The target is acylphosphatase from Synergistales.

Target sequence: MMPLKEAYVRVSGIVQGVGYRWQAIQKAESLGLKGWIRNRPDGDVDAILQGEETAVMDMIDWMRKGPPHAVVRNVSVQWSFPVNLFEDFRIRGY

Starting binder sequence: QNDEEQLKSLDELTPEEREEILKIAEEIKKEYAESADEFDDLDEEPVKEIGGKKLKFLVHPVDGEFVVVVFLLQ

A model of the two together, with the target as the first chain:
């Protein structure tokens, strides 16, 4: 049995309206990750990343950079206890 | 606190501790669903001690439902 890992990630900067969430879906799917990503009303983006530890870490590394037009100022990561089992990775609403 | 310590501490939770965490998270989710007028107090989420570990239960509204995020405090 492979242990399921989960991280809650919050990203600040110029990260909405720059294709961040759409490219994040492509990256997360390529890494086999489950969870969600969303725009927050305060302008941040947050996400739950669920999957293998190395895949989660690789996704976080991508999120520190984002797409070419994003300006990522800060990325907050908190590893969390998986309460929910997600079956896909998709954009969600606030 | 670093990622390796957080991950190791989460991995050390016993099956009994994991079951208790899930139960608390479900109770919190139900309370938020029944008390919609307290959404703005999310930053005041409780800290619970389970098996000698302090855990914080944050509630995030997602698509009209509540998702509980549980993480360790130092």
């Amino acid at each position: 049995m492979m242990p399921l890992k989960e991280a809650y990630v919050r990203v600040s900067g110029i990260v909405q309206g720059v294709g961040y969430r759409w490219q994040a879906i492509q990256k997360a799917e390529s890494l086999g990750l489950k969870g969600w990503i969303r725009n927050r009303p305060d302008g941040d983006v947050d996400a739950i990343l669920q999957g293998e530890e190395t895949a989660v870490m690789d996704m976080i590394d991508w999120m520190r950079k984002g797409p070419p037009h994003a300006v990522v100022r800060n990325v907050s990561v908190q590893w969390s206890f998986p309460v929910n089992l997600f079956e896909d990775f998709r954009i969600r609403g606030y | 606190q670093n990622d390796e310590e957080q991950l190791k501490s989460l991995d050390e939770l016993t099956p009994e501790e994991r079951e208790e965490i899930l139960k608390i998270a479900e109770e919190i989710k139900k309370e938020y669903a029944e008390s919609a007028d307290e959404f703005d107090d999310l930053d005041e989420e409780p800290v619970k001690e389970i098996g000698g570990k302090k855990l914080k239960f944050l509630v995030h509204p997602v698509d009209g439902e509540f998702v509980v995020v549980v993480f360790l405090l130092q």

All structures and outcomes here are computed predictions, and none has been measured.

Binder R18 rests on target F81, while V67, V68 and V69 only graze the target. Does the R18K/V67I/V68I/V69S variant gain or lose affinity against the starting design? It gains a great deal of predicted affinity and becomes the running best. I67 packs against target W36 and F86, so its extra carbon may improve a hydrophobic fit, though no mutation is tested alone. Binder L58 also reaches target Y8, and binder H60 trades its hydrogen bond to target R38 for packing on W36.

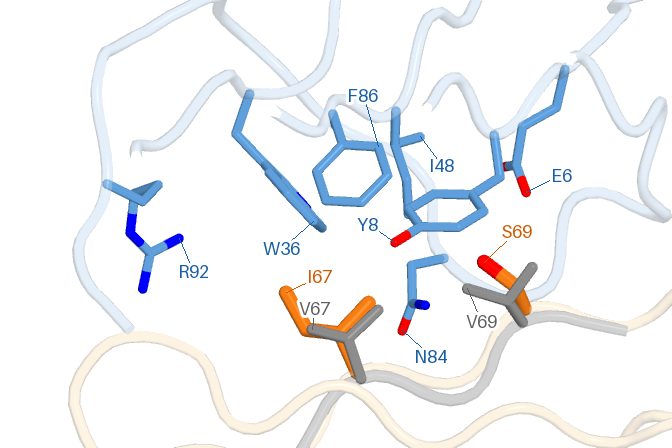
V67I and V69S near target Y8, W36 and F86, with old side chains gray, new ones orange and target residues blue. These views use one predicted model apiece and draw its polar contacts as dashes; only those that persist from model to model count as bonds in the text.

Binder D3 hydrogen-bonds to target W79, L22 touches target F81 and V83, and Y32 has no steady contact. Would you expect D3F/L22K/Y32A to destabilise the complex? Yes, it is predicted to be less stable. F3 still packs on W79 but cannot hydrogen-bond, one possible cause, and K22 loses V83.

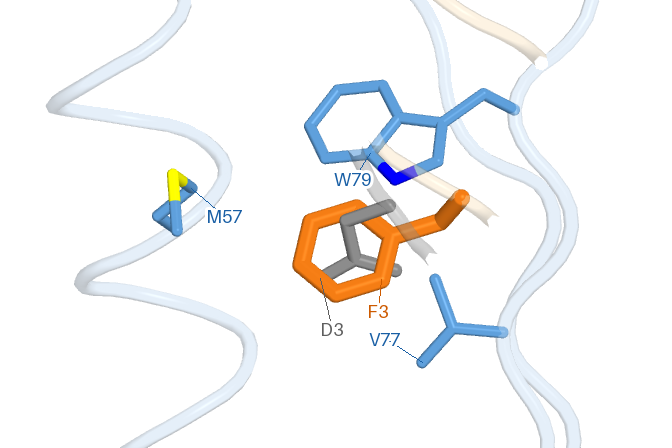
D3F beside target M57, V77 and W79.

Binder L22 and V70 cover target F81 and V83, V70 bonds to the F81 backbone, and P61 meets target R38 and Y94. What does L22Y/P61I/V70R do to target engagement? Predicted engagement is far weaker, with no reliable bound structure. A long, charged arginine may suit that hydrophobic patch poorly.

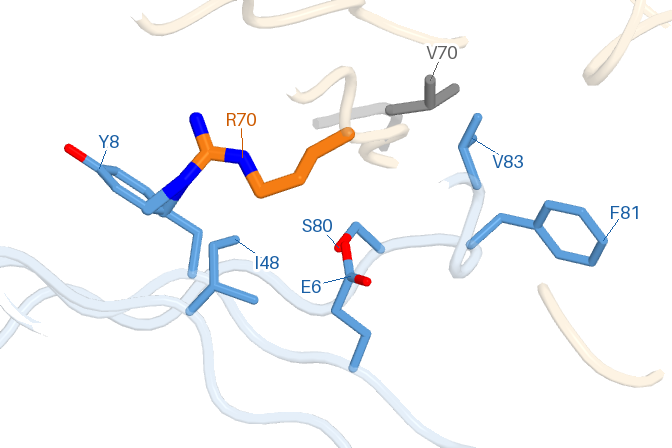
V70R near target S80, F81 and V83.

Binder L7 touches target E53 and W79, I68 skims target V83 and N84, and F71 lies against target Q78 and S80. Does the binder attach better after L7V/I68F/F71S? No, it attaches far less well in the prediction. V7 exchanges E53 for target K5, S71 hydrogen-bonds to Q78, and binder L10 loses target F81. The smaller side chains may loosen the packing.

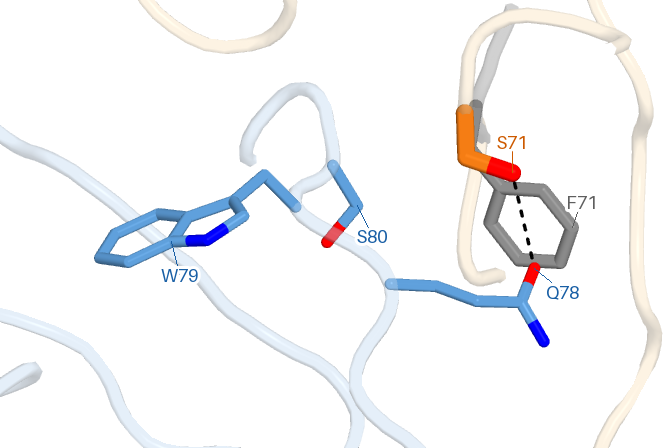
F71S beside target Q78, W79 and S80.

Binder D63 forms a salt bridge with target R92 and hydrogen bonds with G93, V70 covers target F81 and V83, and F71 meets target Q78 and S80. Does D63E/V70E/F71A gain or lose affinity? It loses much predicted affinity. E63 keeps the salt bridge but drops the backbone-to-backbone bond, A71 loses S80, and both E70 and binder L13 stop packing on F81. Charge beside that ring is plausibly costly.

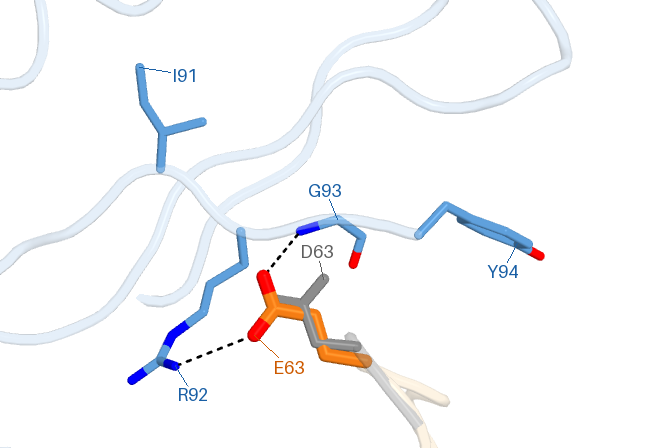
D63E beside target R92, G93 and Y94.

Binder L58 and H60 touch target Y8, H60 also touches W36, and F71 rests on target Q78 and S80. Would you expect L58R/H60L/F71N to destabilise the complex? No, predicted stability stays about the same, and the running best stands. R58 and L60 preserve the aromatic contacts, R58 hydrogen-bonds to Q78, and N71 bonds to the target W79 backbone. These bonds may offset lost packing on target S80, F81 and V83.

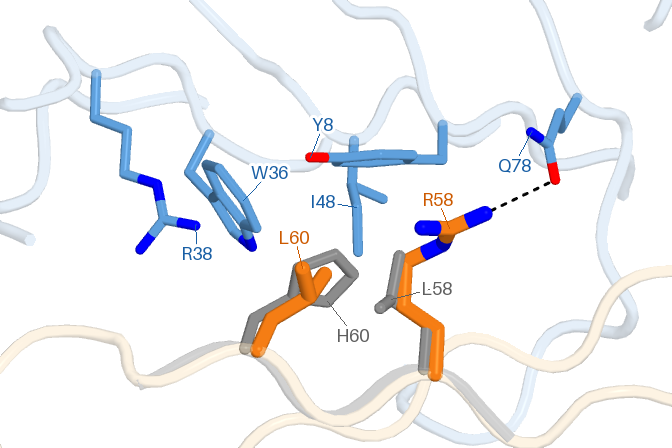
H60L and L58R near target Y8, W36 and Q78.

Binder Q6 bonds to the target W79 backbone, P61 meets target R38 and Y94, I68 grazes target V83 and N84, and F71 touches target Q78 and S80. What follows for engagement from Q6D/P61A/I68V/F71K? It is predicted to be much weaker. D6 loses its bond, A61 loses Y94, and packing on target Y8, W36 and F81 thins. New hydrogen bonds to Q78 and N84 apparently cannot compensate.

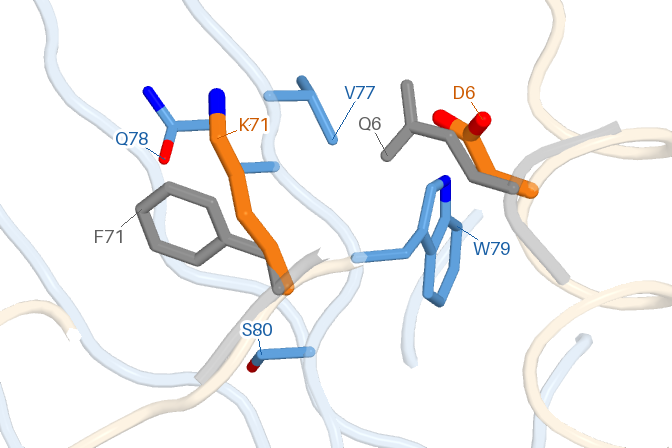
F71K and Q6D near target Q78, W79 and S80.

Binder D3 bonds to target W79, K18 rests on target F81, and E65 pairs with target R92. Does D3F/K18V/E65W help the binder attach? No, modelled attachment is far poorer, and the binder cannot be placed with confidence. Removing two polar partners of the target may contribute.

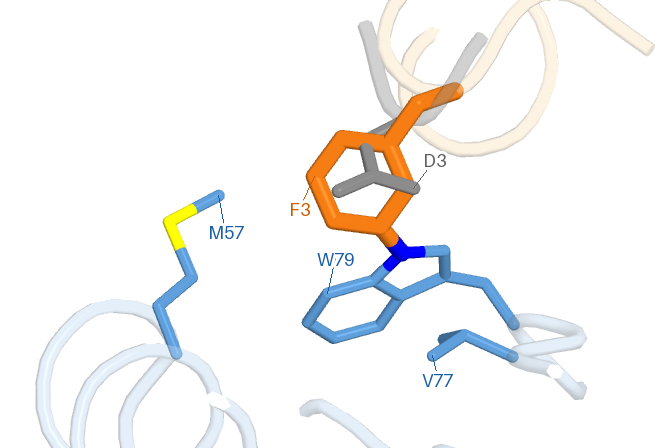
D3F near target M57, V77 and W79.

Binder Q6 bonds to target W79, V62 packs on target W36 and R92, and V70 on target F81 and V83. Does affinity rise or fall with Q6M/V62E/V70Y? Predicted affinity falls steeply, and no dependable complex emerges. Methionine gives up the amide, glutamate brings charge to a packing site, and tyrosine may crowd its neighbours; any could matter.

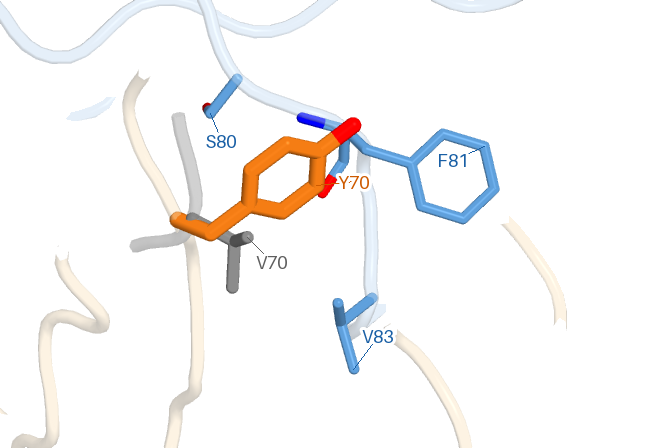
V70Y beside target S80, F81 and V83.

Binder D3 bonds to target W79, L22 covers target F81 and V83, and D41 has no steady contact. Would you expect D3S/L22K/D41Y to destabilise the complex? No, it is predicted to be stabilised, and this variant becomes the running best. S3 keeps the hydrogen bond without the charge, K22 touches only F81, and Y41 stays clear. L22K also appeared in a losing variant, so the accompanying mutations probably make the difference.

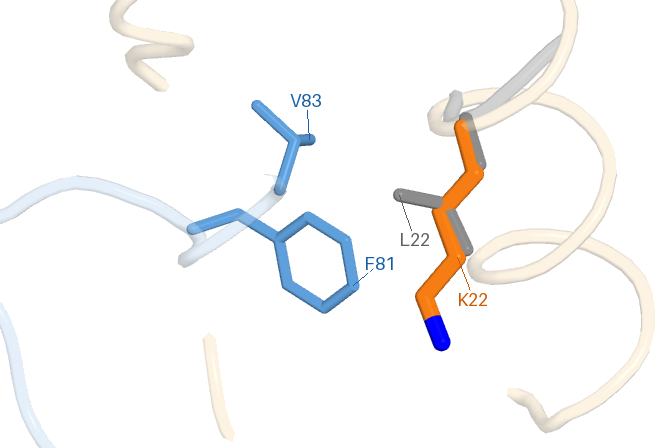
L22K beside target F81 and V83.

Binder Q6 and L7 touch target W79, V62 packs on target W36 and R92, and D63 pairs with R92. How does Q6H/L7F/V62I/D63T affect engagement? The model gives far weaker engagement. T63 loses the salt bridge, although binder E65 forms one, and I62 adds target R38. H6 scarcely reaches W79, while binder S3 loses its bond to that residue and L10 its packing, suggesting a disturbed first helix.

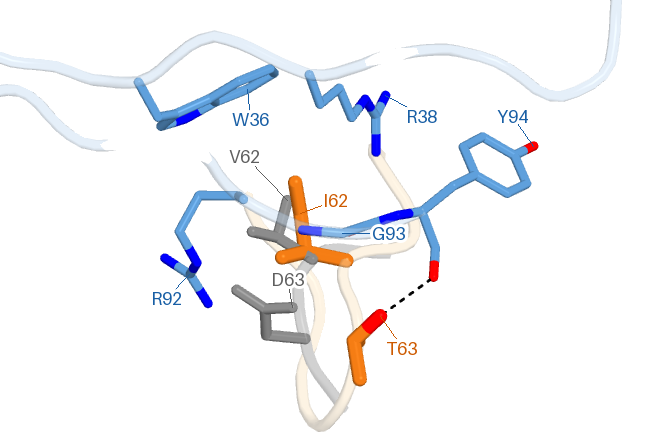
D63T and V62I near target W36, R92 and G93.

Binder S9, S35 and E44 make no lasting target contact. Does the binder attach better after S9A/S35N/E44T? Yes, it is predicted to, and this variant becomes the running best. The new residues make no steady contact either, so the interface does not explain the gain. Alanine may stabilise the first helix.

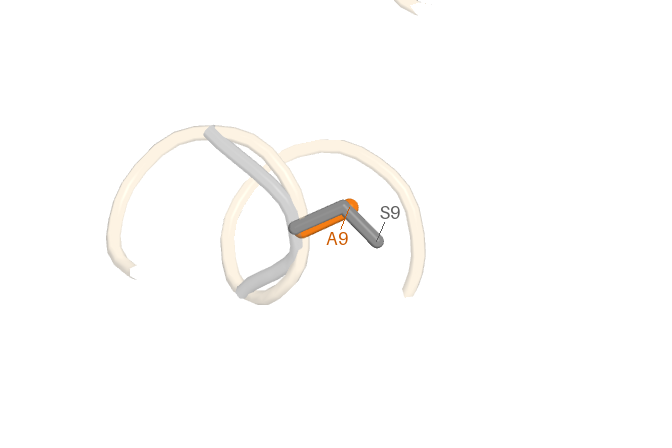
S9A, with no target residue close enough to draw.

Binder S3 bonds to target W79, D11 pairs with target K5, H60 touches target Y8 and W36, and P61 meets target R38 and Y94. Does S3V/D11E/H60W/P61L gain or lose affinity? It loses heavily in predicted affinity, with no trustworthy binding arrangement. Valine lacks serine's hydroxyl, and the larger residues at 60 and 61 may not fit.

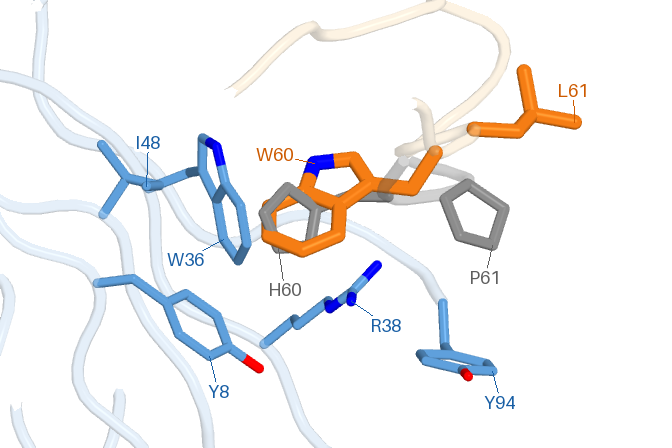
H60W and P61L near target Y8, W36, R38 and Y94.

Binder Q1, N2 and K54 have no steady target partners. Would you expect Q1M/N2S/K54R to destabilise the complex? No, computed stability is essentially unchanged, and the running best stays. The replacements also remain off the interface, which fits that result.

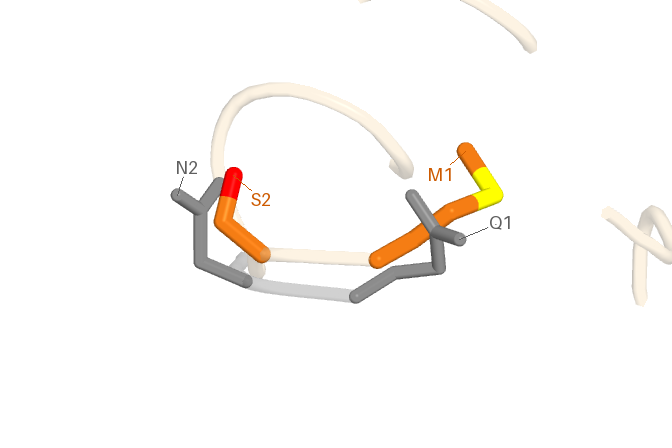
Q1M and N2S, with no target residue near enough to show.

Binder S3 bonds to target W79, while L13 and I21 pack on target F81. What does S3D/L13I/I21L mean for engagement? Predicted engagement weakens. All three positions keep their contacts, though binder K22 shifts from F81 to target V83 and binder F71 gains W79. The contacts offer no clear cause; restored charge or altered side-chain branching might matter.

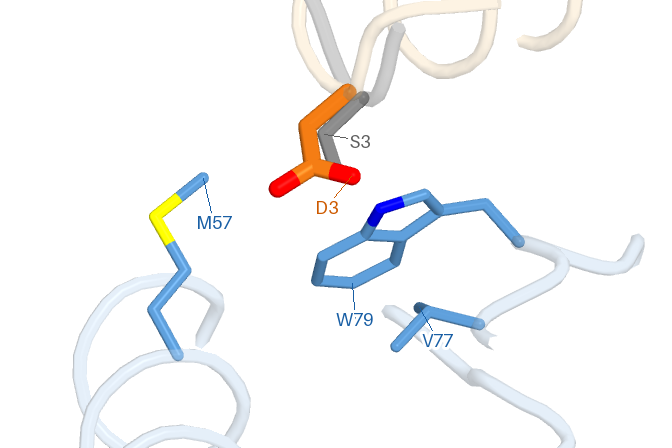
S3D beside target M57, V77 and W79.

Binder Q6 and L7 touch target W79, L58 touches target Y8, and I68 bonds through its backbone to target N84. Does Q6Y/L7H/L58V/I68L improve attachment? No, predicted attachment is much worse. Y6 bonds to the backbone of target S80 and F81, but H7 and binder L10 leave W79, binder S3 switches its bond to target E53, and V58 loses Y8. The new bonds seem a poor substitute for the original packing.

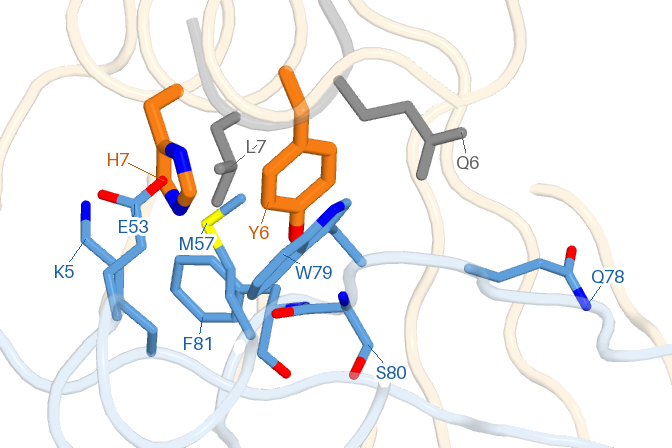
Q6Y and L7H near target K5, W79, S80 and F81.

Binder H60 packs on target Y8 and W36, I67 on target W36 and F86, and I68 bonds to target N84. Does H60Q/I67M/I68M gain or lose affinity? It loses predicted affinity. Q60 hydrogen-bonds to target R38 and M68 adds target V83, but Q60 leaves both rings and M67 keeps only F86. Reduced cover over W36 is a likely reason.

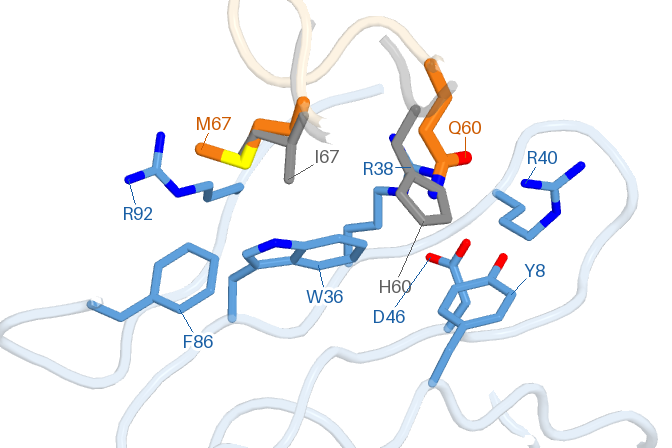
H60Q and I67M near target Y8, W36, R38 and F86.

Binder K29 brushes target N84, D43 has no steady contact, and H60 touches target Y8 and W36. Would you expect K29L/D43V/H60F to destabilise the complex? Yes, the prediction is a large loss of stability. F60 keeps both contacts, L29 and V43 have none, and target V83 passes from binder V70 to I68. These small shifts do not explain so large a drop.

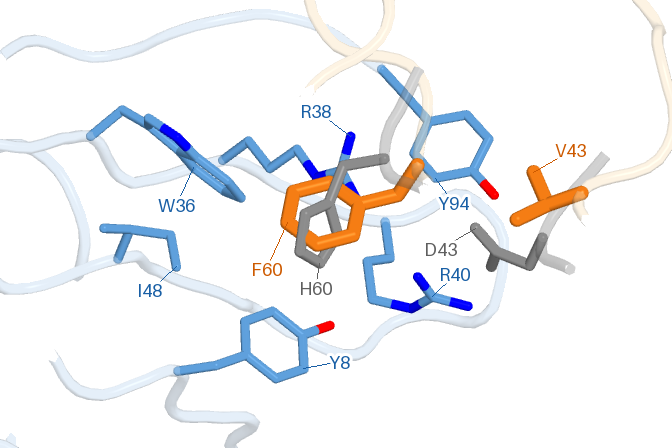
H60F and D43V near target Y8, W36 and R38.

The best design overall is the S9A/S35N/E44T variant, which also carries R18K/V67I/V68I/V69S and D3S/L22K/D41Y. It is predicted to bind far better than the start, with a confidently modelled interface.

Final binder sequence: QNSEEQLKALDELTPEEKEEIKKIAEEIKKEYAENADEFDYLDTEPVKEIGGKKLKFLVHPVDGEFIISVFLLQ

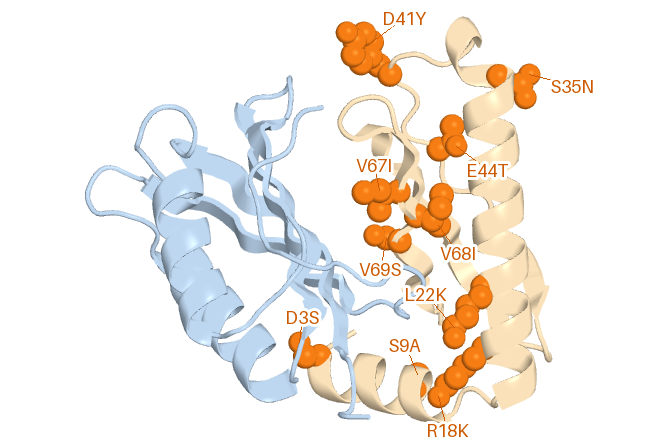
The final complex, with the target pale blue, the binder pale orange and side chains changed from the start as orange spheres.

Because mutations came in groups, the preferences at each position are inferences. Around target W79, the predictions favor a small hydrogen-bonding residue at binder position 3, glutamine at 6 and leucines at 7 and 10, with D11 pairing with target K5. Target F81 and V83 suit aliphatic packing from binder L10, L13, I21, A25 and V70, with lysine tolerated at 18 and 22.

Across target Y8, W36 and F86, the predictions favor binder L58, H60, V62 and I67, although R58 and L60 are tolerated together with N71 in place of F71. Binder P61 and D63 hold the other edge, through backbone bonds to target R38 and G93 and a salt bridge to R92.

The predictions argue against charge or bulk at binder position 70, phenylalanine or valine at 3, large aromatics at 60, and replacing Q6, L7, P61 or D63. They generally favor keeping the target's aromatic rings covered over trading that packing for extra hydrogen bonds.